Side chain by side chain: a minibinder for a Mycobacteriales resolvase

The target is a resolvase from Mycobacteriales, possibly just one domain of it: MVGDMKVIAYIRVSTRDQLAAHGPARQREAIIEWAKRNRHRIVAEVVEDVSGTVAPFEREAWLSTVDRCCAGEADGVVVSDLSRLSRDQVRLELTIEQMATCDAVLFSTSGEEQAMLDNPEDPQRKLIRTIMAAINEYDRAMIVQRMQAGRRIKKASGGYAGGQPPFGYRGGDSSGELVPDEAEQAVLARMRSLHSEGLATRAIADVINEEGLTTRKGGRWSSASVARLIRREPVT

The starting design is a 69-residue minibinder: DLDELLEKILEIFEEFYEEYGLDPEEDIKKIKKRLKYWLRFAPYGGFEAVINFLVDLYKLFPRSLARKR

Here is the predicted structure of the unmutated complex.
Amino acid sequence: MVGDMKVIAYIRVSTRDQLAAHGPARQREAIIEWAKRNRHRIVAEVVEDVSGTVAPFEREAWLSTVDRCCAGEADGVVVSDLSRLSRDQVRLELTIEQMATCDAVLFSTSGEEQAMLDNPEDPQRKLIRTIMAAINEYDRAMIVQRMQAGRRIKKASGGYAGGQPPFGYRGGDSSGELVPDEAEQAVLARMRSLHSEGLATRAIADVINEEGLTTRKGGRWSSASVARLIRREPVT
Amino acid sequence: DLDELLEKILEIFEEFYEEYGLDPEEDIKKIKKRLKYWLRFAPYGGFEAVINFLVDLYKLFPRSLARKR
Repeated sequence: MVGDMKVIAYIRVSTRDQLAAHGPARQREAIIEWAKRNRHRIVAEVVEDVSGTVAPFEREAWLSTVDRCCAGEADGVVVSDLSRLSRDQVRLELTIEQMATCDAVLFSTSGEEQAMLDNPEDPQRKLIRTIMAAINEYDRAMIVQRMQAGRRIKKASGGYAGGQPPFGYRGGDSSGELVPDEAEQAVLARMRSLHSEGLATRAIADVINEEGLTTRKGGRWSSASVARLIRREPVT
Repeated sequence: DLDELLEKILEIFEEFYEEYGLDPEEDIKKIKKRLKYWLRFAPYGGFEAVINFLVDLYKLFPRSLARKR
């Protein structure tokens, strides 16, 4: 594939652990040289101060960066090395899988790491993905069983503790109570309808954005945010 | 139930070993031990426990494959 891809440079540092070891300047330099070699364009740079032990899907700036790719600002994200994201392969595979839902690509300036990223048929990578798929199937089945046992999701909303309600819901009269928000539920229903018609999440996001259906804060929907909501089980 | 998931995971390992021409017998014993250990602690760990369990399994498999090469 001829590459003139747009990428966001992601730079991670930790002021608590290794402030000066591999500063942002060295990471930036490696990424710039990589982009020249591969004829890619760096369209933005994101610097995040977080420990390397925090999973990428728990990092605020990383999640925002992926959302920008899903919104079409870039085709992918480049890191100077994969330790900027995770040292364990399982969390890395999870991150790659999340990016793939909106066709975002992960790059590393390390040729050795890039060769691994370009080889999804690596036996160890295949094994991880196959086991993760089995766990996902199990989790969905257990959710159905819990609903059949009469357990009320309303009591399981303990994850709503001082934060914003999940999209589609608003706070009720009682502390911790969630009730459906009619306007947000209509957006969710539209998403689910389009999904049942076979549209991919990027196409769903495009349609609902064109229809003027916004996020809670009035913003545009990304493929990743749509995918998250379609996969989410009803709350409460 | 968890027993069904564990049997499924063991099947995946056995099928994978067969696909690559590997003998699963020794590694299956190690996998079963790790699964039993995980069962004792999984109710307390949630999603993070599942991830850490997978990390443990991943480390076991690479060593076996490298030795068989």

Every structure and binding outcome here is a computed prediction, not a measurement.

If the starting design acquires L2I+P62A, which way does binding move? Prediction: upward, most likely. In the binder's first helix, Leu2 only grazes target Tyr138, whereas Ile2 makes a backbone hydrogen bond to it. In the third helix, Ala62 rests against target Gln124 as proline did, and Ile51 picks up target Val90. Alanine may suit the helix better than proline, but either mutation could be responsible. This variant becomes the working design.

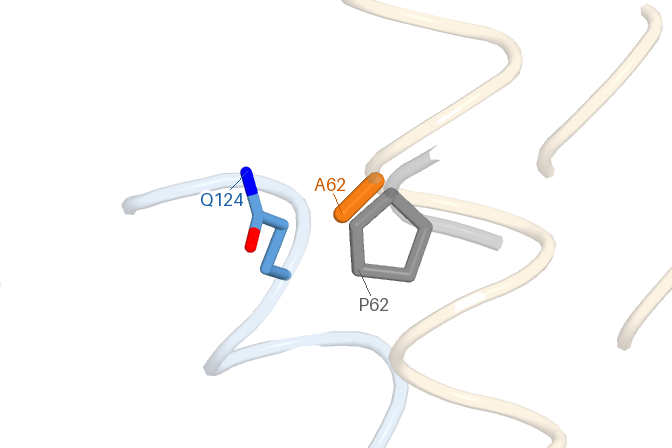
P62A beside target Gln124, with the old binder laid onto the new pose, the old side chain in gray, the new one in orange and target residues in blue. Each close-up shows one of several predicted models, with close polar atoms joined by dashes; only those that persist from model to model count as bonds in the text.

Is there any binding penalty from E48D+L65D? Prediction: yes, a penalty. Both sites are in the binder's third helix. Asp48 keeps the salt bridge to target Arg91 but lies near the target's negatively charged Glu58. Leu65 leans on target Pro123 and Gln124, while Asp65 hardly reaches Gln124. Repulsion, lost packing or both could explain the drop, and neither mutation is kept.

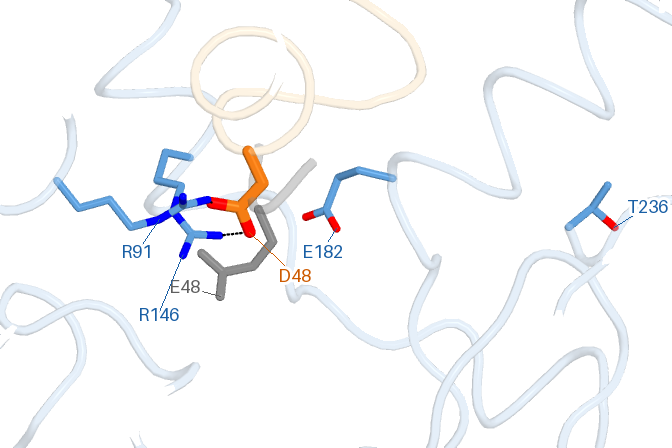
E48D with target residues including Arg91 and Arg146.

Is K8A+Y44A a gain, a loss or neutral for binding? Prediction: neutral. Trimming Lys8 in the binder's first helix removes a contact with target Ala134, while position 44 in the second helix has no lasting contact either way. Binder Leu54 gains target Met132. Neither original side chain seems essential, and the working design stays as it is.

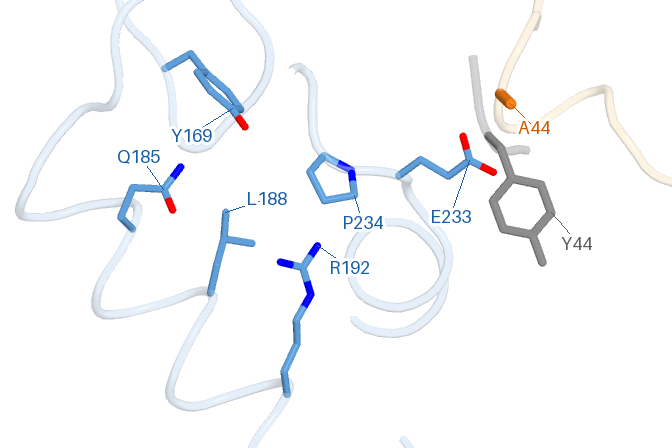
Y44A with target residues including Tyr169, Gln185, Leu188 and Arg192.

Would L54E+F61L outcompete the working design for the target? Prediction: no, it would plausibly lose by a wide margin. In the binder's third helix, Leu54 sits against target Val90 and Ile131, and Phe61 covers target Pro123, Gln124 and Leu127. The variant cannot be placed reliably on the target, so its contacts are unknown. Burying a charged glutamate among hydrophobic groups is a likely cost, though losing the ring at 61 may also matter. Both mutations are dropped.

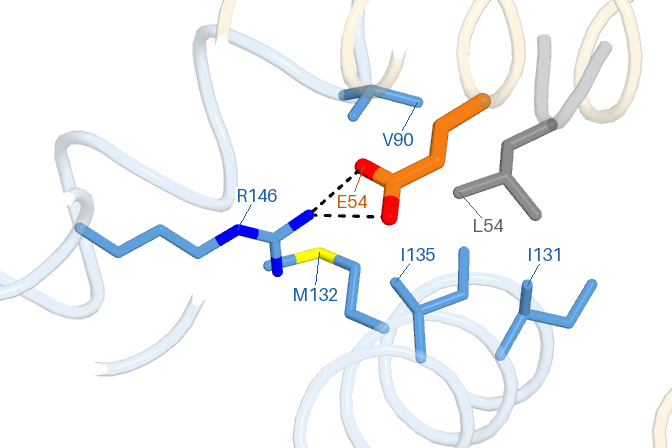
L54E with target residues including Val90, Ile131, Met132 and Ile135.

Suppose the working design takes on F41L+A66R: where does binding go? Prediction: probably nowhere. Binder positions 41, in the second helix, and 66, in the third, make no consistent target contact before or after. The binder moves and its Phe47 loses target Phe57, with no evident net cost. The pair is not carried forward.

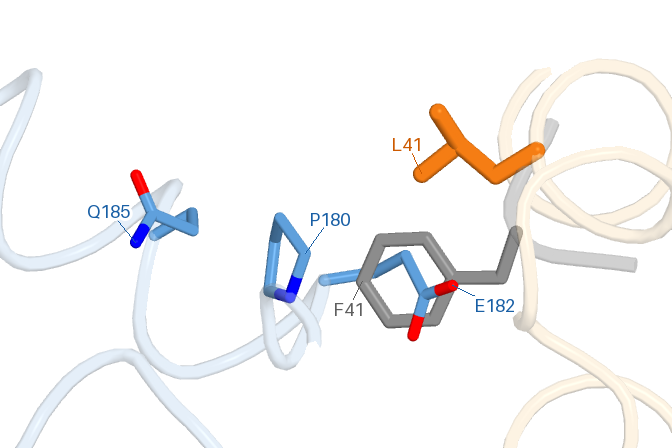
F41L with target Pro180, Glu182 and Gln185.

Does Y44F cost any binding? Prediction: no, and there is no bonus either. Removing the hydroxyl leaves this second-helix ring still without a regular partner on the target, although the binder settles differently. Together with the earlier alanine, this suggests that position 44 contributes little. Tyr44 stays.

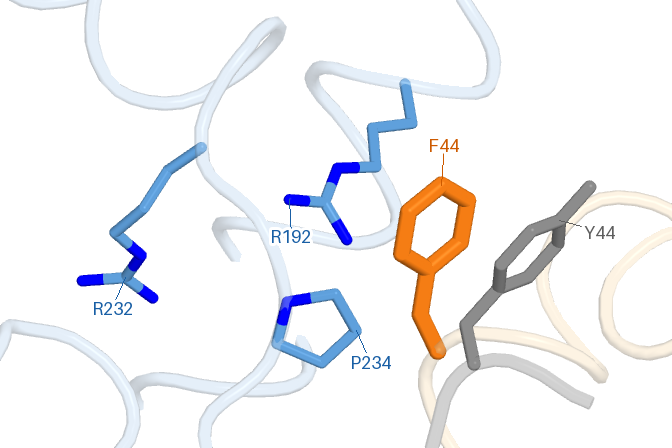
Y44F with target Arg192, Arg232 and Pro234, the old binder overlaid on the new pose.

Does F61V count as a binding gain, a loss or neutral? Prediction: a loss. The third-helix ring of Phe61 spans target Pro123, Gln124 and Leu127, but valine reaches only Leu127. As the binder repositions, its Ala62 loses target Gln124, and its Phe16 trades target Lys126 and Thr130 for Pro123. A small branched side chain seems unable to cover this patch, so Phe61 remains.

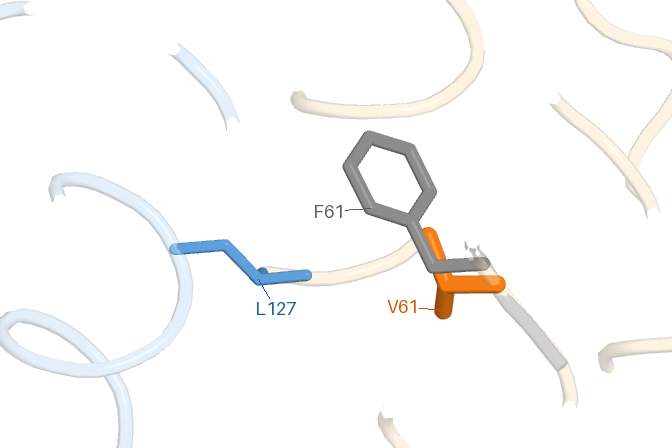
F61V with target Leu127, the old binder overlaid on the new pose.

Would I2V+L57M beat the working design to the target? Prediction: plausibly not, as they look evenly matched. Near the binder's N-terminus, Val2 only brushes target Tyr138, without the backbone hydrogen bond of Ile2. In the third helix, Met57 meets target Ile131 as leucine did, despite a changed pose. Both swaps preserve hydrophobic character, which may be why they are tolerated. Neither is adopted.

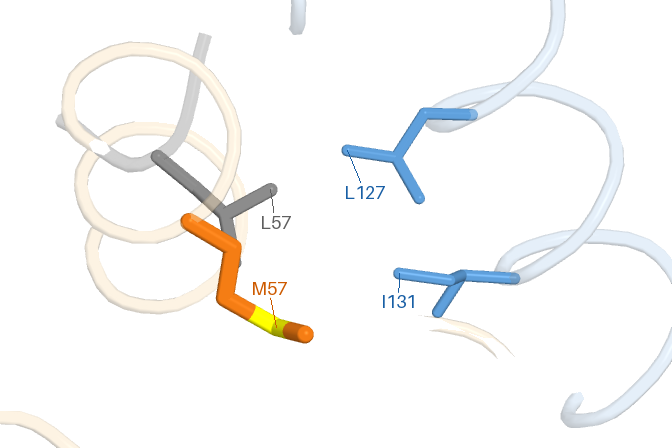
L57M with target Leu127 and Ile131.

With D1S+N52D added, which direction does binding take? Prediction: it probably stays flat. Binder residue 1, in the terminal loop, skims target Tyr138 in either form. In the third helix, Asp52 turns a faint contact with target Arg91 into a salt bridge, and the binder adjusts its position. The new attraction may only repay the cost of pulling water away from the charges. The working design is unchanged.

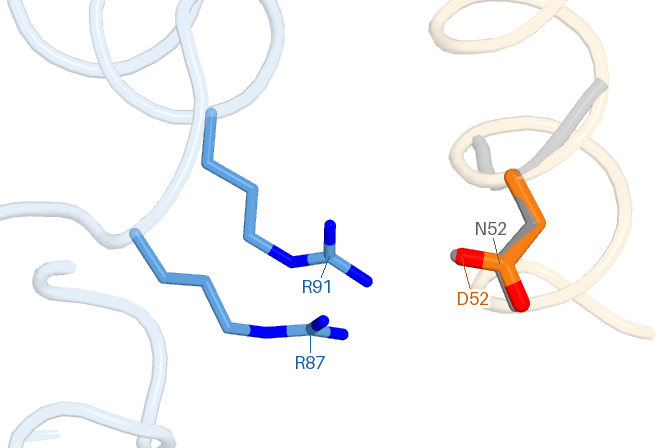
N52D with target Arg87 and Arg91, the old binder overlaid on the new pose.

Does I9F carry a binding penalty? Prediction: yes, it does. In the binder's first helix, Ile9 contacts target Ile131, and phenylalanine reaches Ile135 as well. But the binder moves: its Leu5 loses target Ile135, its Phe13 loses target Leu127, and its Ile2 loses the hydrogen bond to target Tyr138. The bulky ring appears to displace its neighbors, outweighing a new salt bridge from binder Glu19 to target Lys126. Ile9 is retained.

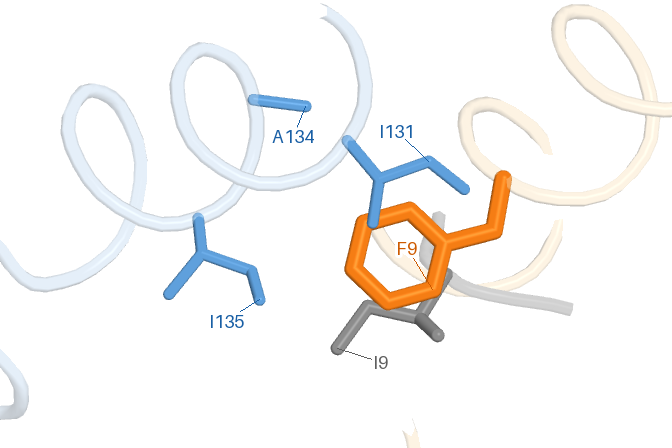
I9F with target Ile131, Ala134 and Ile135.

How should L5Y be labelled for binding: gain, loss or neutral? Prediction: loss. Leu5, also in the first helix, lies against target Ile135 and Tyr138. Tyrosine keeps the Tyr138 contact and hydrogen bonds to that residue's backbone, but gives up Ile135. In the altered pose, binder Ile2 loses its bond to Tyr138 and binder Phe13 leaves target Leu127. A compact aliphatic side chain seems the better fit, and Leu5 stays.

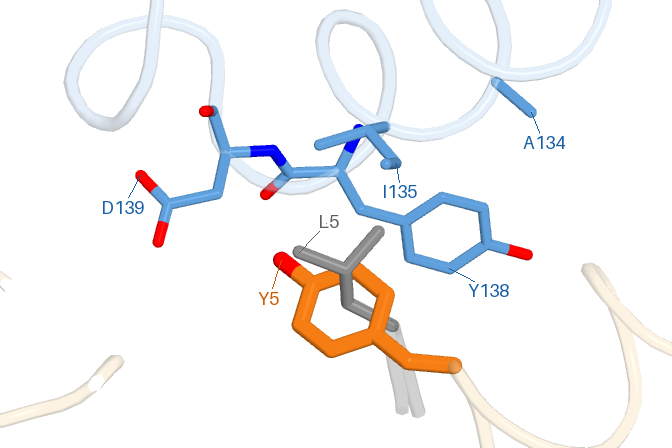
L5Y with target Ala134, Ile135, Tyr138 and Asp139.

Would F16M+F47E win a contest with the working design for the target? Prediction: no, it would plausibly lose. In the first helix, Met16 keeps target Lys126 and Leu127 but misses Thr130. In the third, Phe47 nestles among target Phe57, Ile143, Arg146 and Met147, whereas glutamate only grazes Met147. The displaced binder also loses the contacts of its Ile51 with target Val90 and its Ala62 with target Gln124, though its Glu19 pairs with target Lys126. Putting a charge on a largely hydrophobic patch is the likelier cause, but it is not tested alone. Both phenylalanines remain.

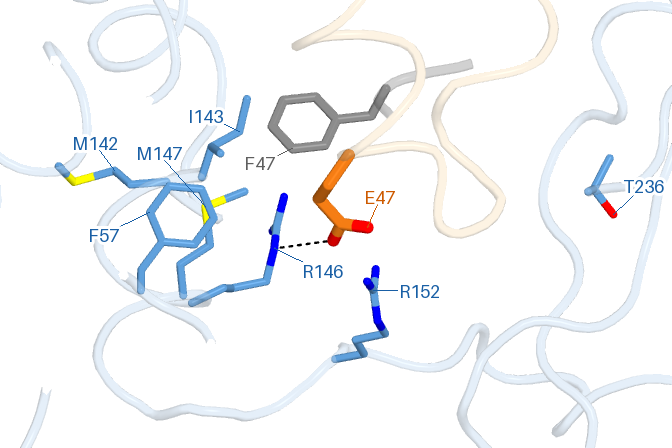
F47E with target residues including Phe57, Met142, Ile143, Arg146 and Met147.

If the working design acquires I2V alone, which way does binding move? Prediction: probably neither way. The shorter first-helix residue again exchanges the backbone hydrogen bond to target Tyr138 for a glancing contact. That bond therefore seems dispensable, and an unlikely sole explanation for the result of L2I+P62A. Ile2 stays.

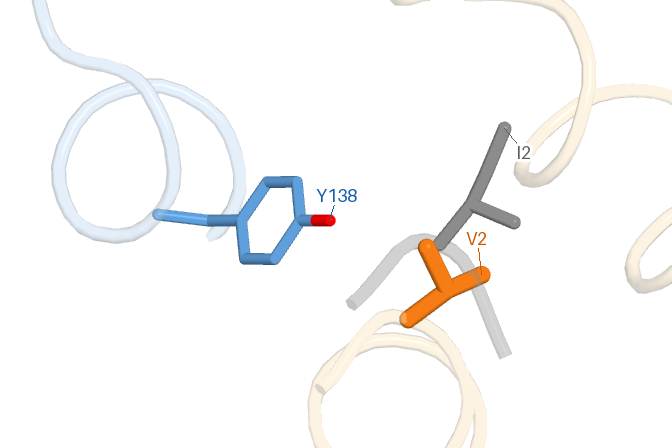
I2V beside target Tyr138.

Is there a binding penalty for Y58T? Prediction: none; it is a bonus. Tyr58, in the binder's third helix, contacts target Gln89, Gln124 and Ile128 and hydrogen bonds to Gln124. Threonine keeps only Ile128. The binder resettles, pairing its Glu19 with target Lys126 and bringing its Leu54 onto target Met132, while its Phe13 leaves target Leu127. The local contacts do not explain the gain, though removing a large ring may let the helices seat better. Y58T joins the working design.

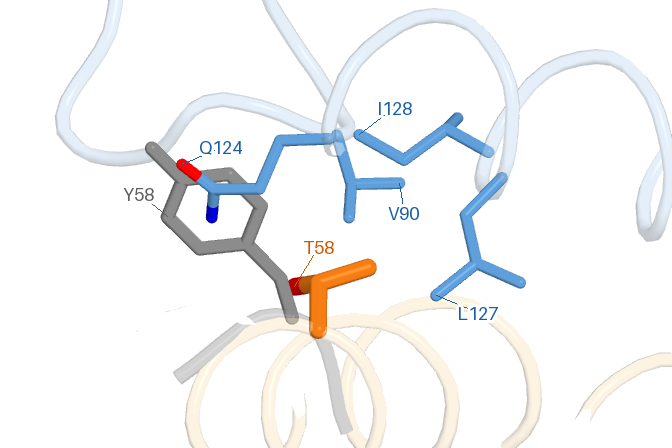
Y58T with target Val90, Gln124, Leu127 and Ile128, the old binder overlaid on the new pose.

For binding, is L54T a gain, a loss or neutral? Prediction: a gain. In the third helix, Thr54 holds on to target Val90 and Ile131 but releases Met132. Nearby, binder Val50 now meets target Ile135, and binder Thr58 reaches target Leu127. A smaller, uncharged side chain may let the helix lie closer, with threonine's methyl group still serving the hydrophobic surface. L54T is carried forward.

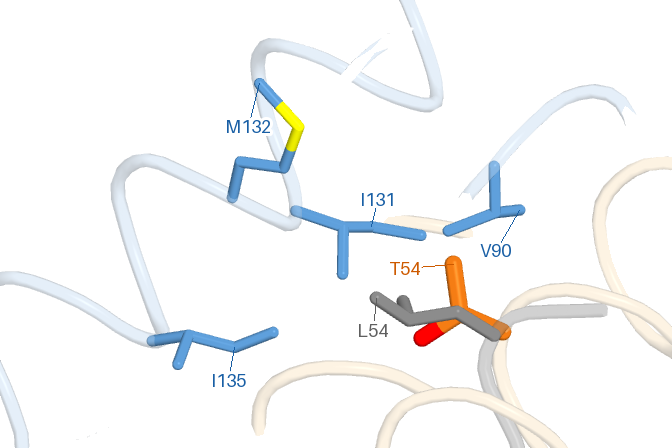
L54T with target Val90, Ile131, Met132 and Ile135.

Would G46S+T58H outcompete the working design? Prediction: yes, plausibly it would. Both sites lie in the third helix. Thr58 touches target Leu127 and Ile128, while histidine keeps Ile128 and lies against target Gln89 and Gln124, hydrogen bonding to both. Ser46 just reaches target Met142, where glycine had no stable contact, and binder Val50 gains Met142 too. A polar ring smaller than tyrosine seems well suited to the glutamines, but serine may share the credit. Both mutations enter the working design.

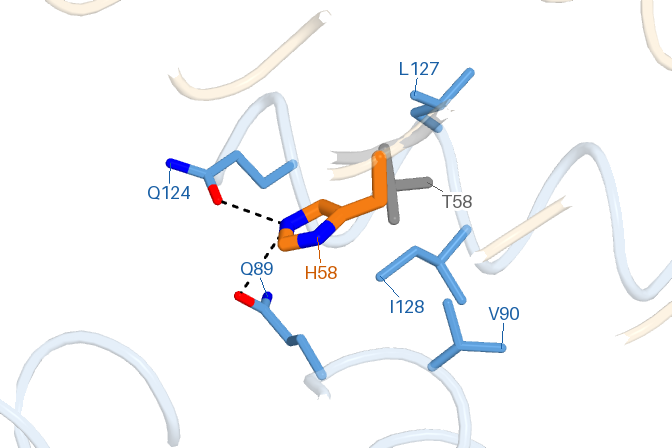
T58H with target Gln89, Val90, Gln124, Leu127 and Ile128, the old binder overlaid on the new pose.

Suppose F13S+L65W is added: where does binding go? Prediction: most likely it stays level. By now Phe13, in the binder's first helix, only skims target Leu127, and serine does the same. In the third helix, Trp65 rests on target Pro123, where leucine had only light contact with Pro123 and Gln124. Both sites seem peripheral in this pose, although opposing effects could cancel. The pair is left out.

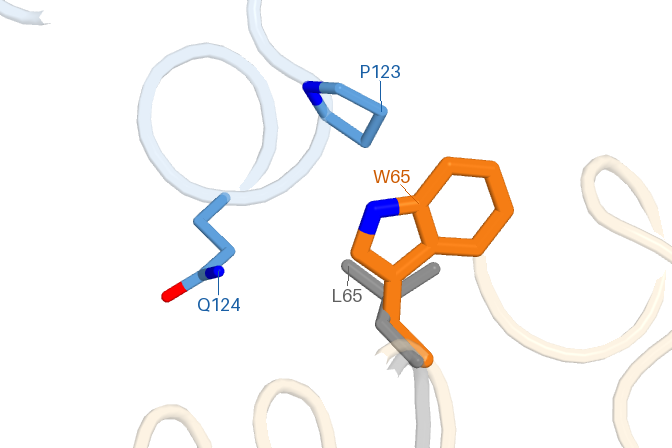
L65W with target Pro123 and Gln124.

Does binding pay a price for F47N+V55I? Prediction: yes, there is a penalty. In the third helix, Phe47 contacts target Phe57, Met142, Ile143 and Arg146, and asparagine holds none of them. Ile55 meets target Asp88 and Val90 just as valine does. Binder Ile51 and Leu57 gain target Phe57 and Ile131 respectively, but binder Ile9 and Val50 lose target Ile131 and Met142, and binder Asn52 loses its hydrogen bond to target Arg91. The missing ring is the likelier cause, in line with the variant containing F47E, though neither isolates it. The working design stands.

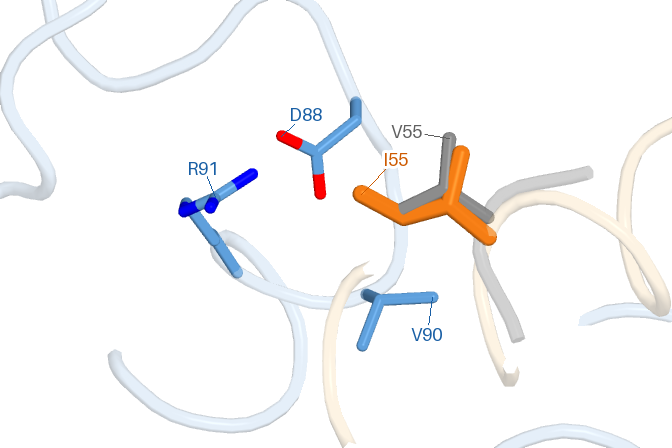
V55I with target Asp88, Val90 and Arg91.

The best design overall carries L2I+G46S+L54T+Y58H+P62A. It is predicted to bind far better than the start, and its interface is modelled with confidence.

Its sequence is: DIDELLEKILEIFEEFYEEYGLDPEEDIKKIKKRLKYWLRFAPYGSFEAVINFTVDLHKLFARSLARKR

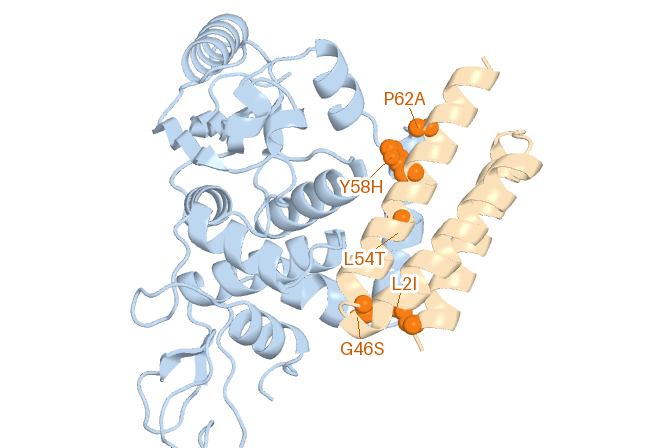
The whole final complex, with the target in pale blue, the binder in pale orange and side chains that differ from the start as orange spheres.

The predictions favor a binder whose first and third helices cover the target's hydrophobic stripe of Leu127, Ile131, Ile135 and Tyr138, along with nearby Val90. On the binder's first helix, that means aliphatic Leu5, Ile9 and Ile12, followed by Phe16. On the third, the favored arrangement has a ring near each end: Phe47 against the target's Phe57 and Ile143 patch, and Phe61 across target Pro123, Gln124 and Leu127. Between them, binder Val50, Ile51 and Val55 supply hydrophobic contact, and a small, uncharged threonine fares best of the residues tried at 54.

Polar groups are favored at the edges, where binder Glu48 and Asn52 engage target Arg91, and binder His58, introduced together with Ser46, bonds to target Gln89 and Gln124. Binder positions 41, 44 and 66 appear to offer little leverage. The predictions argue against bulky aromatics at 5 and 9 and against shrinking Phe61. With less certainty, because those mutations come in pairs, they also disfavor polar replacements for Phe47, a negative charge at 54, and aspartates at 48 and 65 together.